Tuning a nanobody against N-acetylglutamate synthase

The target is N-acetylglutamate synthase from Coriobacteriales.

Target sequence: MDDMTDGITFERVTRTDLDDIVGLAQAAWYSPDGLGDLAAGTLDKAGLDGDEREAAARLLATDEVASYLAESTWGMKALLDGQVVGIILTQGTHASAEASAYWEGVGQQAREAAERLLARAREREERATEPSEPVYLDEARATDEMRAEAGLANQPRVLLLVVGEAARGHGLGRRLLARARDHFSRHGAERYWLVTDTDCDWPFYEHLGLERLAERTGAVADAPERYFVYGGRA

Starting nanobody, numbered sequentially along its chain: EVQLQASGGGLVQPGGSLRLSCAASGITGFLPYMSWYRQAPGKQREVVATINIVGRAKYQDSVEGRFTISRDMAKNTVYLQMNSLKPEDTAVYFCNAIGGFHNPREYWGQGTQVTVSS

Folding the sequences together gives this model.
Amino acid sequence: MDDMTDGITFERVTRTDLDDIVGLAQAAWYSPDGLGDLAAGTLDKAGLDGDEREAAARLLATDEVASYLAESTWGMKALLDGQVVGIILTQGTHASAEASAYWEGVGQQAREAAERLLARAREREERATEPSEPVYLDEARATDEMRAEAGLANQPRVLLLVVGEAARGHGLGRRLLARARDHFSRHGAERYWLVTDTDCDWPFYEHLGLERLAERTGAVADAPERYFVYGGRA
Amino acid sequence: EVQLQASGGGLVQPGGSLRLSCAASGITGFLPYMSWYRQAPGKQREVVATINIVGRAKYQDSVEGRFTISRDMAKNTVYLQMNSLKPEDTAVYFCNAIGGFHNPREYWGQGTQVTVSS
Repeated sequence: MDDMTDGITFERVTRTDLDDIVGLAQAAWYSPDGLGDLAAGTLDKAGLDGDEREAAARLLATDEVASYLAESTWGMKALLDGQVVGIILTQGTHASAEASAYWEGVGQQAREAAERLLARAREREERATEPSEPVYLDEARATDEMRAEAGLANQPRVLLLVVGEAARGHGLGRRLLARARDHFSRHGAERYWLVTDTDCDWPFYEHLGLERLAERTGAVADAPERYFVYGGRA
Repeated sequence: EVQLQASGGGLVQPGGSLRLSCAASGITGFLPYMSWYRQAPGKQREVVATINIVGRAKYQDSVEGRFTISRDMAKNTVYLQMNSLKPEDTAVYFCNAIGGFHNPREYWGQGTQVTVSS
């Protein structure tokens, strides 16, 4: 399955890819067109002006991307015209302490910068909005329950799969996942898993033949209708 | 490994004050949602106060106006200032955090005892 004729190439993710990955994540999670993302919704209620909002969005995306990279043991990027247009990050075994420490440092710097910006906004705005945090708790508990139900100990997982909108029509999600499968197989895994929900393109995984191992209904307003754990053959 | 360490509990007279703190370590991302819970003997654990990433807080009705939750994002630490304490505030207090915006995980600290009595 080689589609090199469409100008897409694939390379391993390295430390120099941080800014490109953050750009993809920021667009996916914090753009005005990132409908349904509660991190963006929370940020939009922080009383930030437009420049502050964009700076905070990039810092929060940097911190979260760094947290995925700290757990990652293998990643692949898709390139179109020299630009990163998709990424997959996976965890097969334990990340090395050195690699984890590097990314934790990146995240710490982003958190420090975000705190300075958000603290200044809090000083300006005292009664603007109420928090809507039950959704983060709902998702965390649903995910923990599903992971326990599915019995996923010691199986590799997909941590993050993001494809930029401009690269739609190239099958990048399928092609990136296929490469992760090959990676898992070469390292002796028979199965792998991932978590998603109805606010994502969840039917994509079923069309690829992954099995729904567990699900939960969102229990609060603004939660995704359902959360899923999918498993696949490596 | 993420660990939450709560401290600042103790014995205090009615009307007194205590300040609880909870520091998170082993963190690999933001804690978008941090909370204090409490559990009195023979009762279920209940949420007392919650604070989000932008610093907005929500309180249980029985503590609003008396307790103040705050956080320091750079230190991944949450605080609970408890004023005008009453005997019914006697409980073990637990900190709770949600780590990560996407694929969040819930973390619990060990409790710290607060006793309000003459």

Every structure and every verdict on binding here comes from computation, with no experimental measurement behind it.

What happens with arginine in place of His102, in the binder's CDR3? Binding is predicted to suffer badly. The histidine rests against target Trp29 and hydrogen-bonds to target Asp37, Glu64 and Tyr68, whereas the variant finds no reliable pose. Despite the nearby acids, this site probably suits a compact ring better than a long cation.

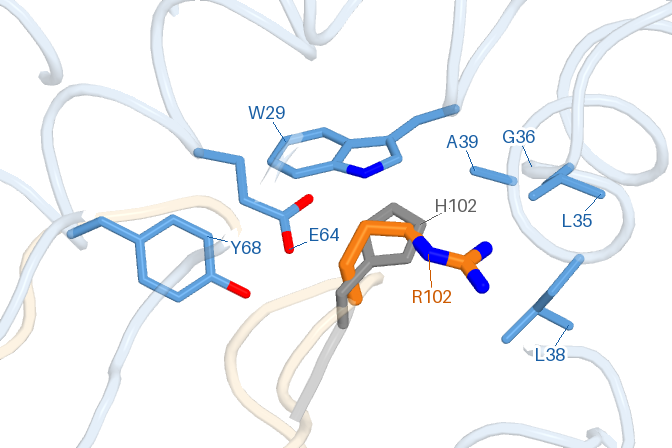
Arginine (orange) in place of His102 (gray), with target residues in blue, including Trp29, Glu64 and Tyr68. These views use one predicted model apiece and draw its polar contacts as dashes; only those that persist from model to model count as bonds in the text.

How about alanine in place of Gly55 in CDR2, with lysine in place of Glu106 in CDR3? The pair is predicted to impair binding severely, leaving no convincing complex. Gly55 only grazes target Arg122, while Glu106 forms a salt bridge with target Arg141. Reversing that charge could cause repulsion, though neither replacement is tested alone.

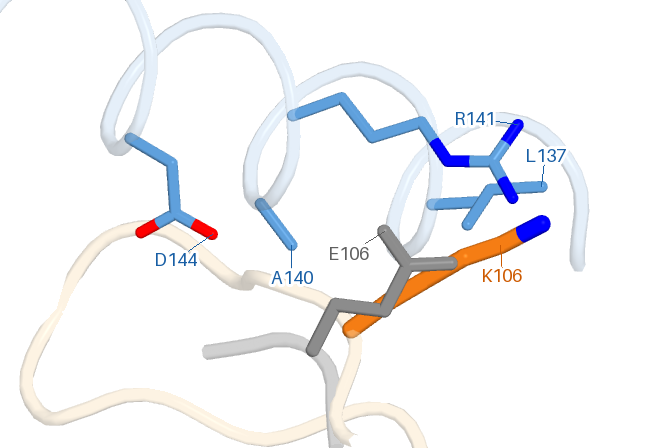
Lysine in place of Glu106, overlaid on the earlier pose near target Leu137 and Arg141.

Does leucine in place of Ile27, in CDR1, matter? Predicted binding is essentially unchanged, and the starting design remains the running best. Isoleucine merely brushes target Glu104 and Arg111, and leucine makes no lasting contact, so the position seems peripheral.

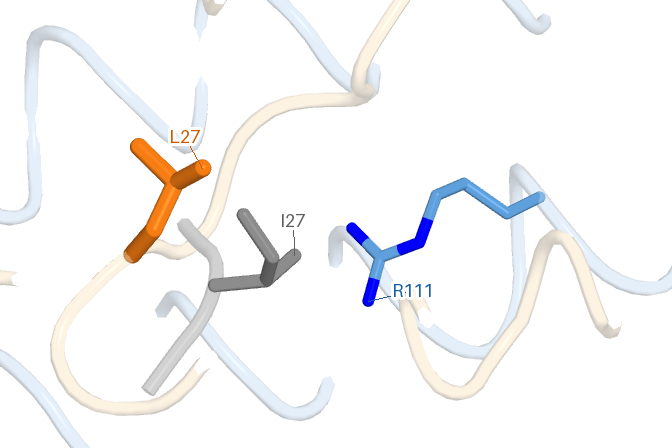
Leucine in place of Ile27, near target Arg111.

What does isoleucine in place of Val54 do in CDR2? It is predicted to improve binding, and this variant becomes the running best. Valine lies against Thr42 and Ala46 on a target helix; isoleucine meets that helix at Lys45 and Ala46, and binder Met73 gains contact with target Leu118. The extra carbon may fill the space beside the helix better.

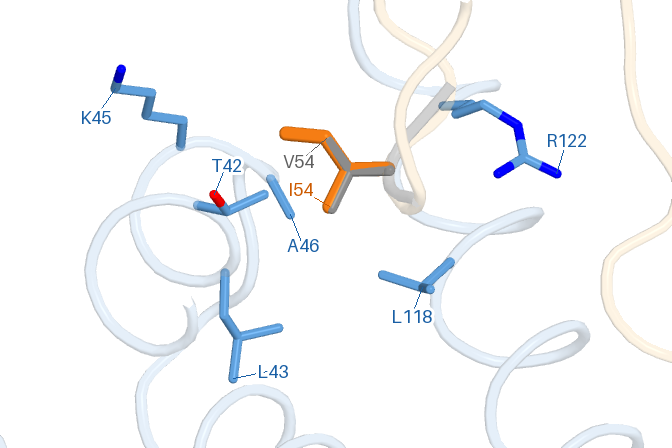
Isoleucine in place of Val54, beside target Thr42, Lys45 and Ala46.

What of glycine in place of Ala57 in CDR2, with asparagine in place of Arg105 in CDR3? Together they are predicted to impair binding greatly, and no dependable pose emerges. Ala57 shares a backbone hydrogen bond with target Glu130, which a flexible glycine might loosen. Arg105 sits near the like charges of target Arg147 and Arg157, so neutralizing it looks reasonable, but the two effects cannot be separated.

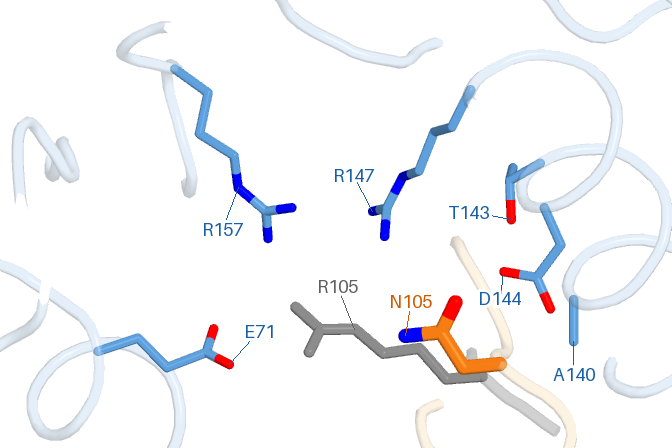
Asparagine in place of Arg105, overlaid on the earlier pose near target Asp144, Arg147 and Arg157.

And glutamate in place of the new Ile54? The prediction is a large loss of binding. Isoleucine's contacts with target Lys45 and Ala46 give way to an uncertain pose. Although lysine could pair with an acid, its stem is hydrocarbon, and this patch appears to prefer a nonpolar partner.

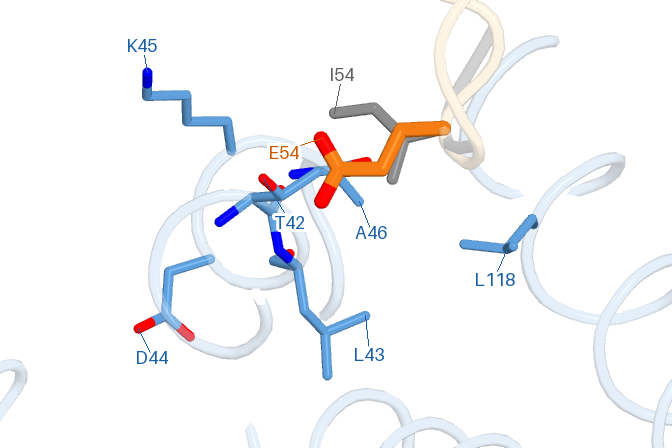
Glutamate in place of Ile54, overlaid on the earlier pose near target Lys45 and Ala46.

How does the binder fare with leucine in place of Tyr33 in CDR1 and glutamate in place of Arg105? Its predicted binding drops sharply, with no credible docking. In the running best, Tyr33 lies against target Pro134 and Tyr136, a fit that leucine may not reproduce. Glutamate might suit target Arg147, yet target Asp144 is also close, so either replacement could be responsible.

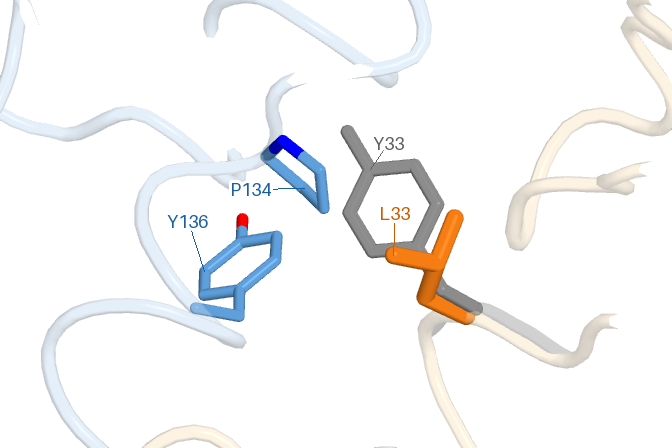
Leucine in place of Tyr33, overlaid on the earlier pose near target Pro134 and Tyr136.

What follows from proline in place of Phe30 and arginine in place of Tyr33, both in CDR1? This variant is predicted to impair binding heavily and cannot be placed reliably. Phe30 touches target Leu60, Asp63, Arg111 and Ala114, and its backbone hydrogen-bonds to Asp63. Proline has no amide hydrogen and could break that bond, although losing the Tyr33 ring might be damaging enough.

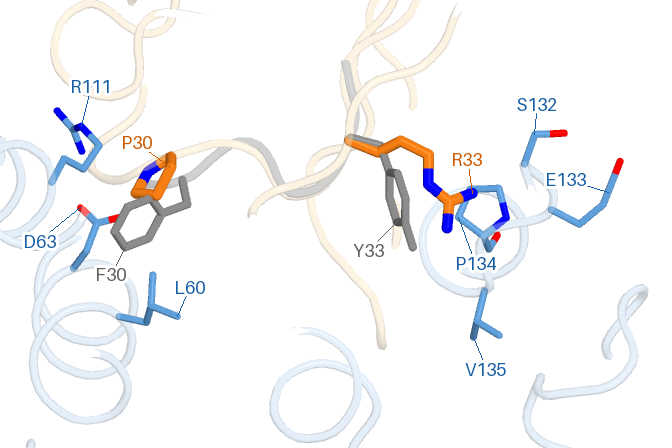
Proline in place of Phe30 and arginine in place of Tyr33, overlaid on the earlier pose near target Asp63, Arg111 and Glu133.

Does tyrosine in place of Arg56, in CDR2, make a difference? Predicted binding stays about level, so arginine remains. It forms a salt bridge with target Glu130 and hydrogen-bonds to the backbone of target Lys45, while tyrosine simply leans on Glu130. Binder His102 regains a backbone hydrogen bond to target Tyr68, which may offset the losses.

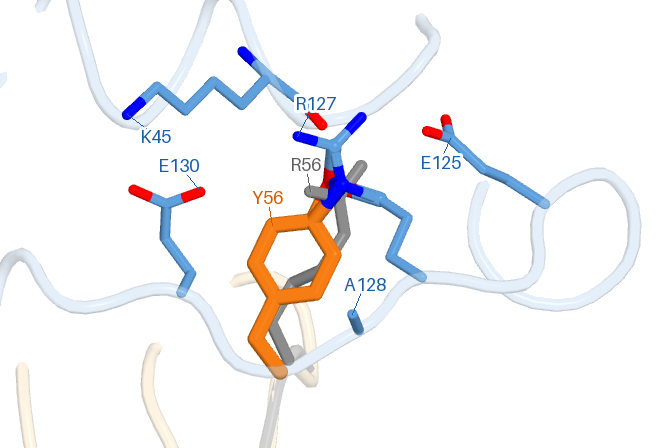
Tyrosine in place of Arg56, near target Lys45, Ala128 and Glu130.

What about arginine in place of Gly100, in CDR3? The replacement is predicted to improve binding and joins Ile54 in the running best. Glycine scarcely reaches target Glu64 and Tyr136. Arginine stretches along target Glu64, Ser67 and Tyr68 and forms a salt bridge with Glu71, so it probably supplies both missing bulk and a complementary charge to this acidic helix.

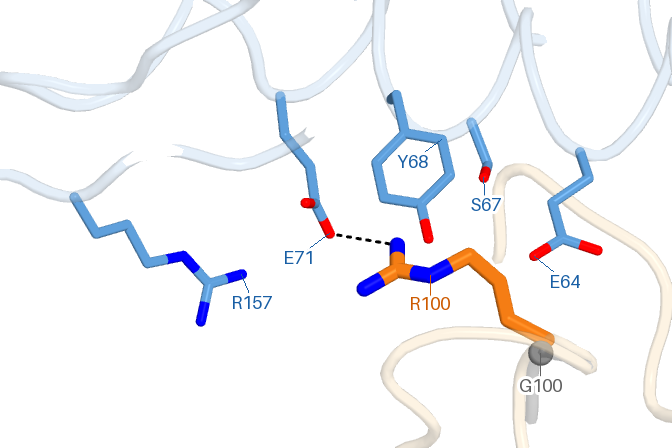
Arginine in place of Gly100, beside target Glu64, Ser67, Tyr68 and Glu71.

How does CDR3 respond to isoleucine in place of both Phe101 and Arg105? The combination is predicted to impair binding. Phenylalanine spans target Ala39, Thr42 and Tyr136, of which isoleucine keeps only Ala39. Ile105 removes the like charge near target Arg147 but hardly meets the surface. The lost aromatic ring is a plausible cause, though no variant isolates it.

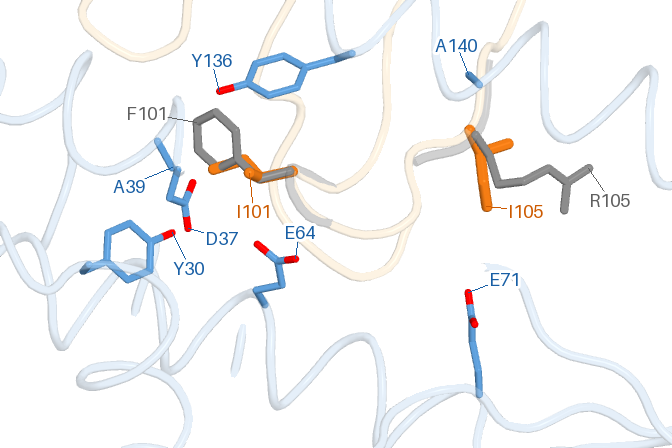
Isoleucine in place of Phe101 and Arg105, near target Ala39, Glu71, Tyr136 and Ala140.

With Arg100 present, what does tyrosine in place of Arg56 do? Again, predicted binding hardly moves, and the replacement is set aside. Arg56 now pairs with target Glu125 and touches Thr129, whereas tyrosine settles against target Ala128 and Glu130. This target loop seems to accept either arrangement.

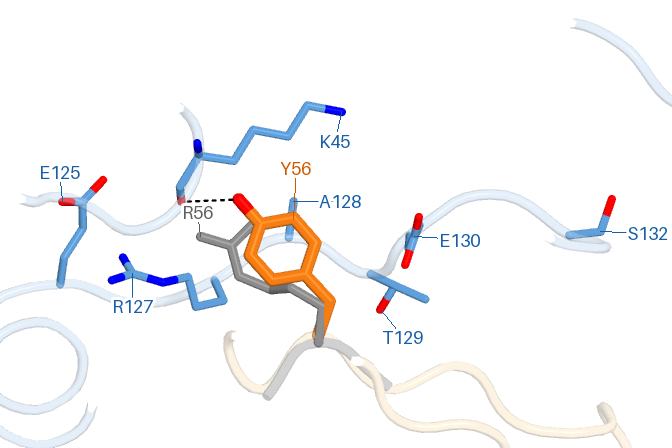
Tyrosine in place of Arg56, near target Glu125, Ala128, Thr129 and Glu130.

What if the side chain is smaller, with threonine in place of Arg56? Binding is predicted to be much the same, and the running best stands. Threonine trades the salt bridge to target Glu125 for contact with target Glu130 and Pro131, while binder Asn103 gains a hydrogen bond to target Tyr68. A positive charge at position 56 thus looks dispensable.

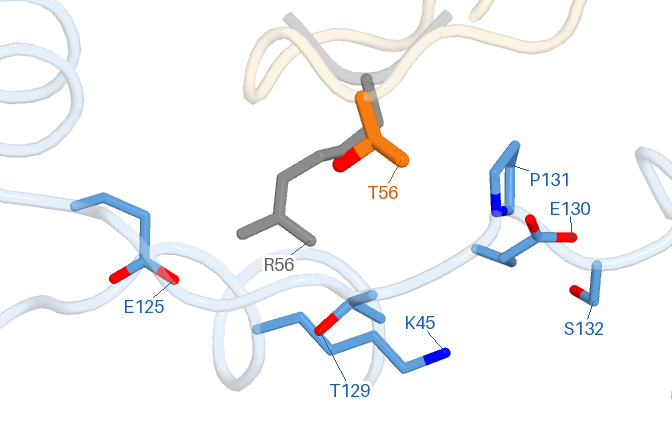
Threonine in place of Arg56, near target Glu125, Glu130 and Pro131.

What comes of leucine in place of Phe30 together with tyrosine in place of Arg56? The pair is predicted to improve binding, and both enter the running best. Leucine no longer reaches target Leu60 but keeps the backbone hydrogen bond to target Asp63 and the contact with Arg111. Tyrosine gives up the salt bridge to target Glu125, hydrogen-bonds to Arg127 and rests on Thr129. Binder Ile54 and Ala74 also gain backbone hydrogen bonds to target Arg122 and Arg111, respectively, suggesting a small shift in seating. Tyrosine alone was neutral and leucine alone is untested, so the gain may come from leucine or from the combination.

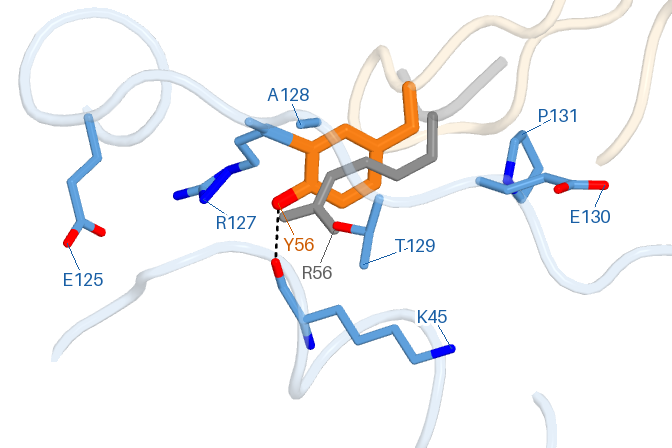
Tyrosine in place of Arg56, near target Glu125, Arg127 and Thr129.

And arginine in place of Tyr33, on its own? It is predicted to impair binding drastically. Tyrosine here lies against target Glu133, which might seem to invite a cation, yet the variant has no trustworthy pose. Since the variant carrying leucine here also fared poorly, the shape of the ring may matter more than charge pairing.

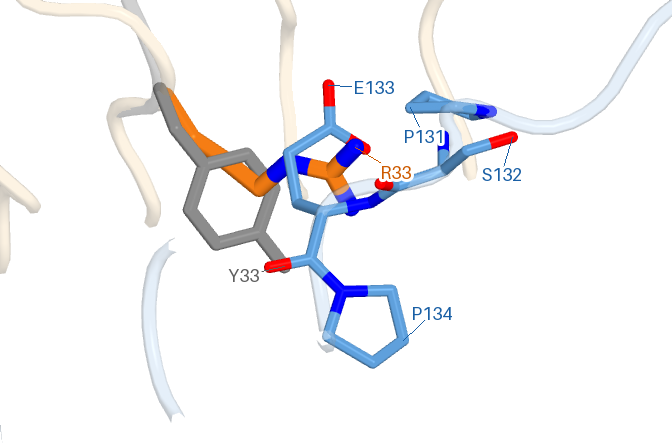
Arginine in place of Tyr33, overlaid on the earlier pose near target Glu133 and Pro134.

The best design overall carries Leu30, Ile54, Tyr56 and Arg100, and is predicted to bind far better than the starting nanobody.

Final sequence: EVQLQASGGGLVQPGGSLRLSCAASGITGLLPYMSWYRQAPGKQREVVATINIIGYAKYQDSVEGRFTISRDMAKNTVYLQMNSLKPEDTAVYFCNAIGRFHNPREYWGQGTQVTVSS

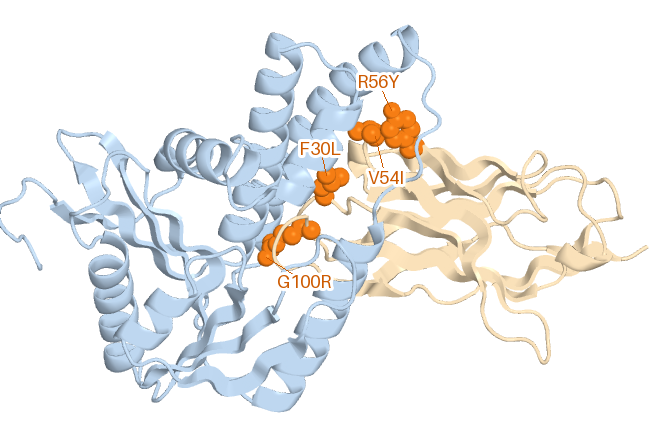
The whole final complex, with the target pale blue, the binder pale orange and the side chains that differ from the start as orange spheres.

What, then, does this target want from a binder? In CDR3, the predictions favor arginine at 100 reaching target Glu71, an aromatic ring at 101 between target Ala39 and Tyr136, histidine at 102 against target Trp29 and Glu64, and an acid at 106 facing target Arg141. The cases for 101 and 106 rest on contacts and paired replacements. In the other loops, they favor nonpolar isoleucine at 54 beside target Lys45 and Ala46, tyrosine at 33, and leucine at 30, with its backbone bond to target Asp63, accompanied by tyrosine at 56. Taken singly, positions 27 and 56 tolerate the replacements tried.

The predictions disfavor arginine at 33 or 102 and glutamate at 54, even though an opposite charge lies near each on the target. Proline at 30, glycine at 57, lysine at 106 and the removal of Arg105 call for caution, since each appears only in pairs predicted to impair binding.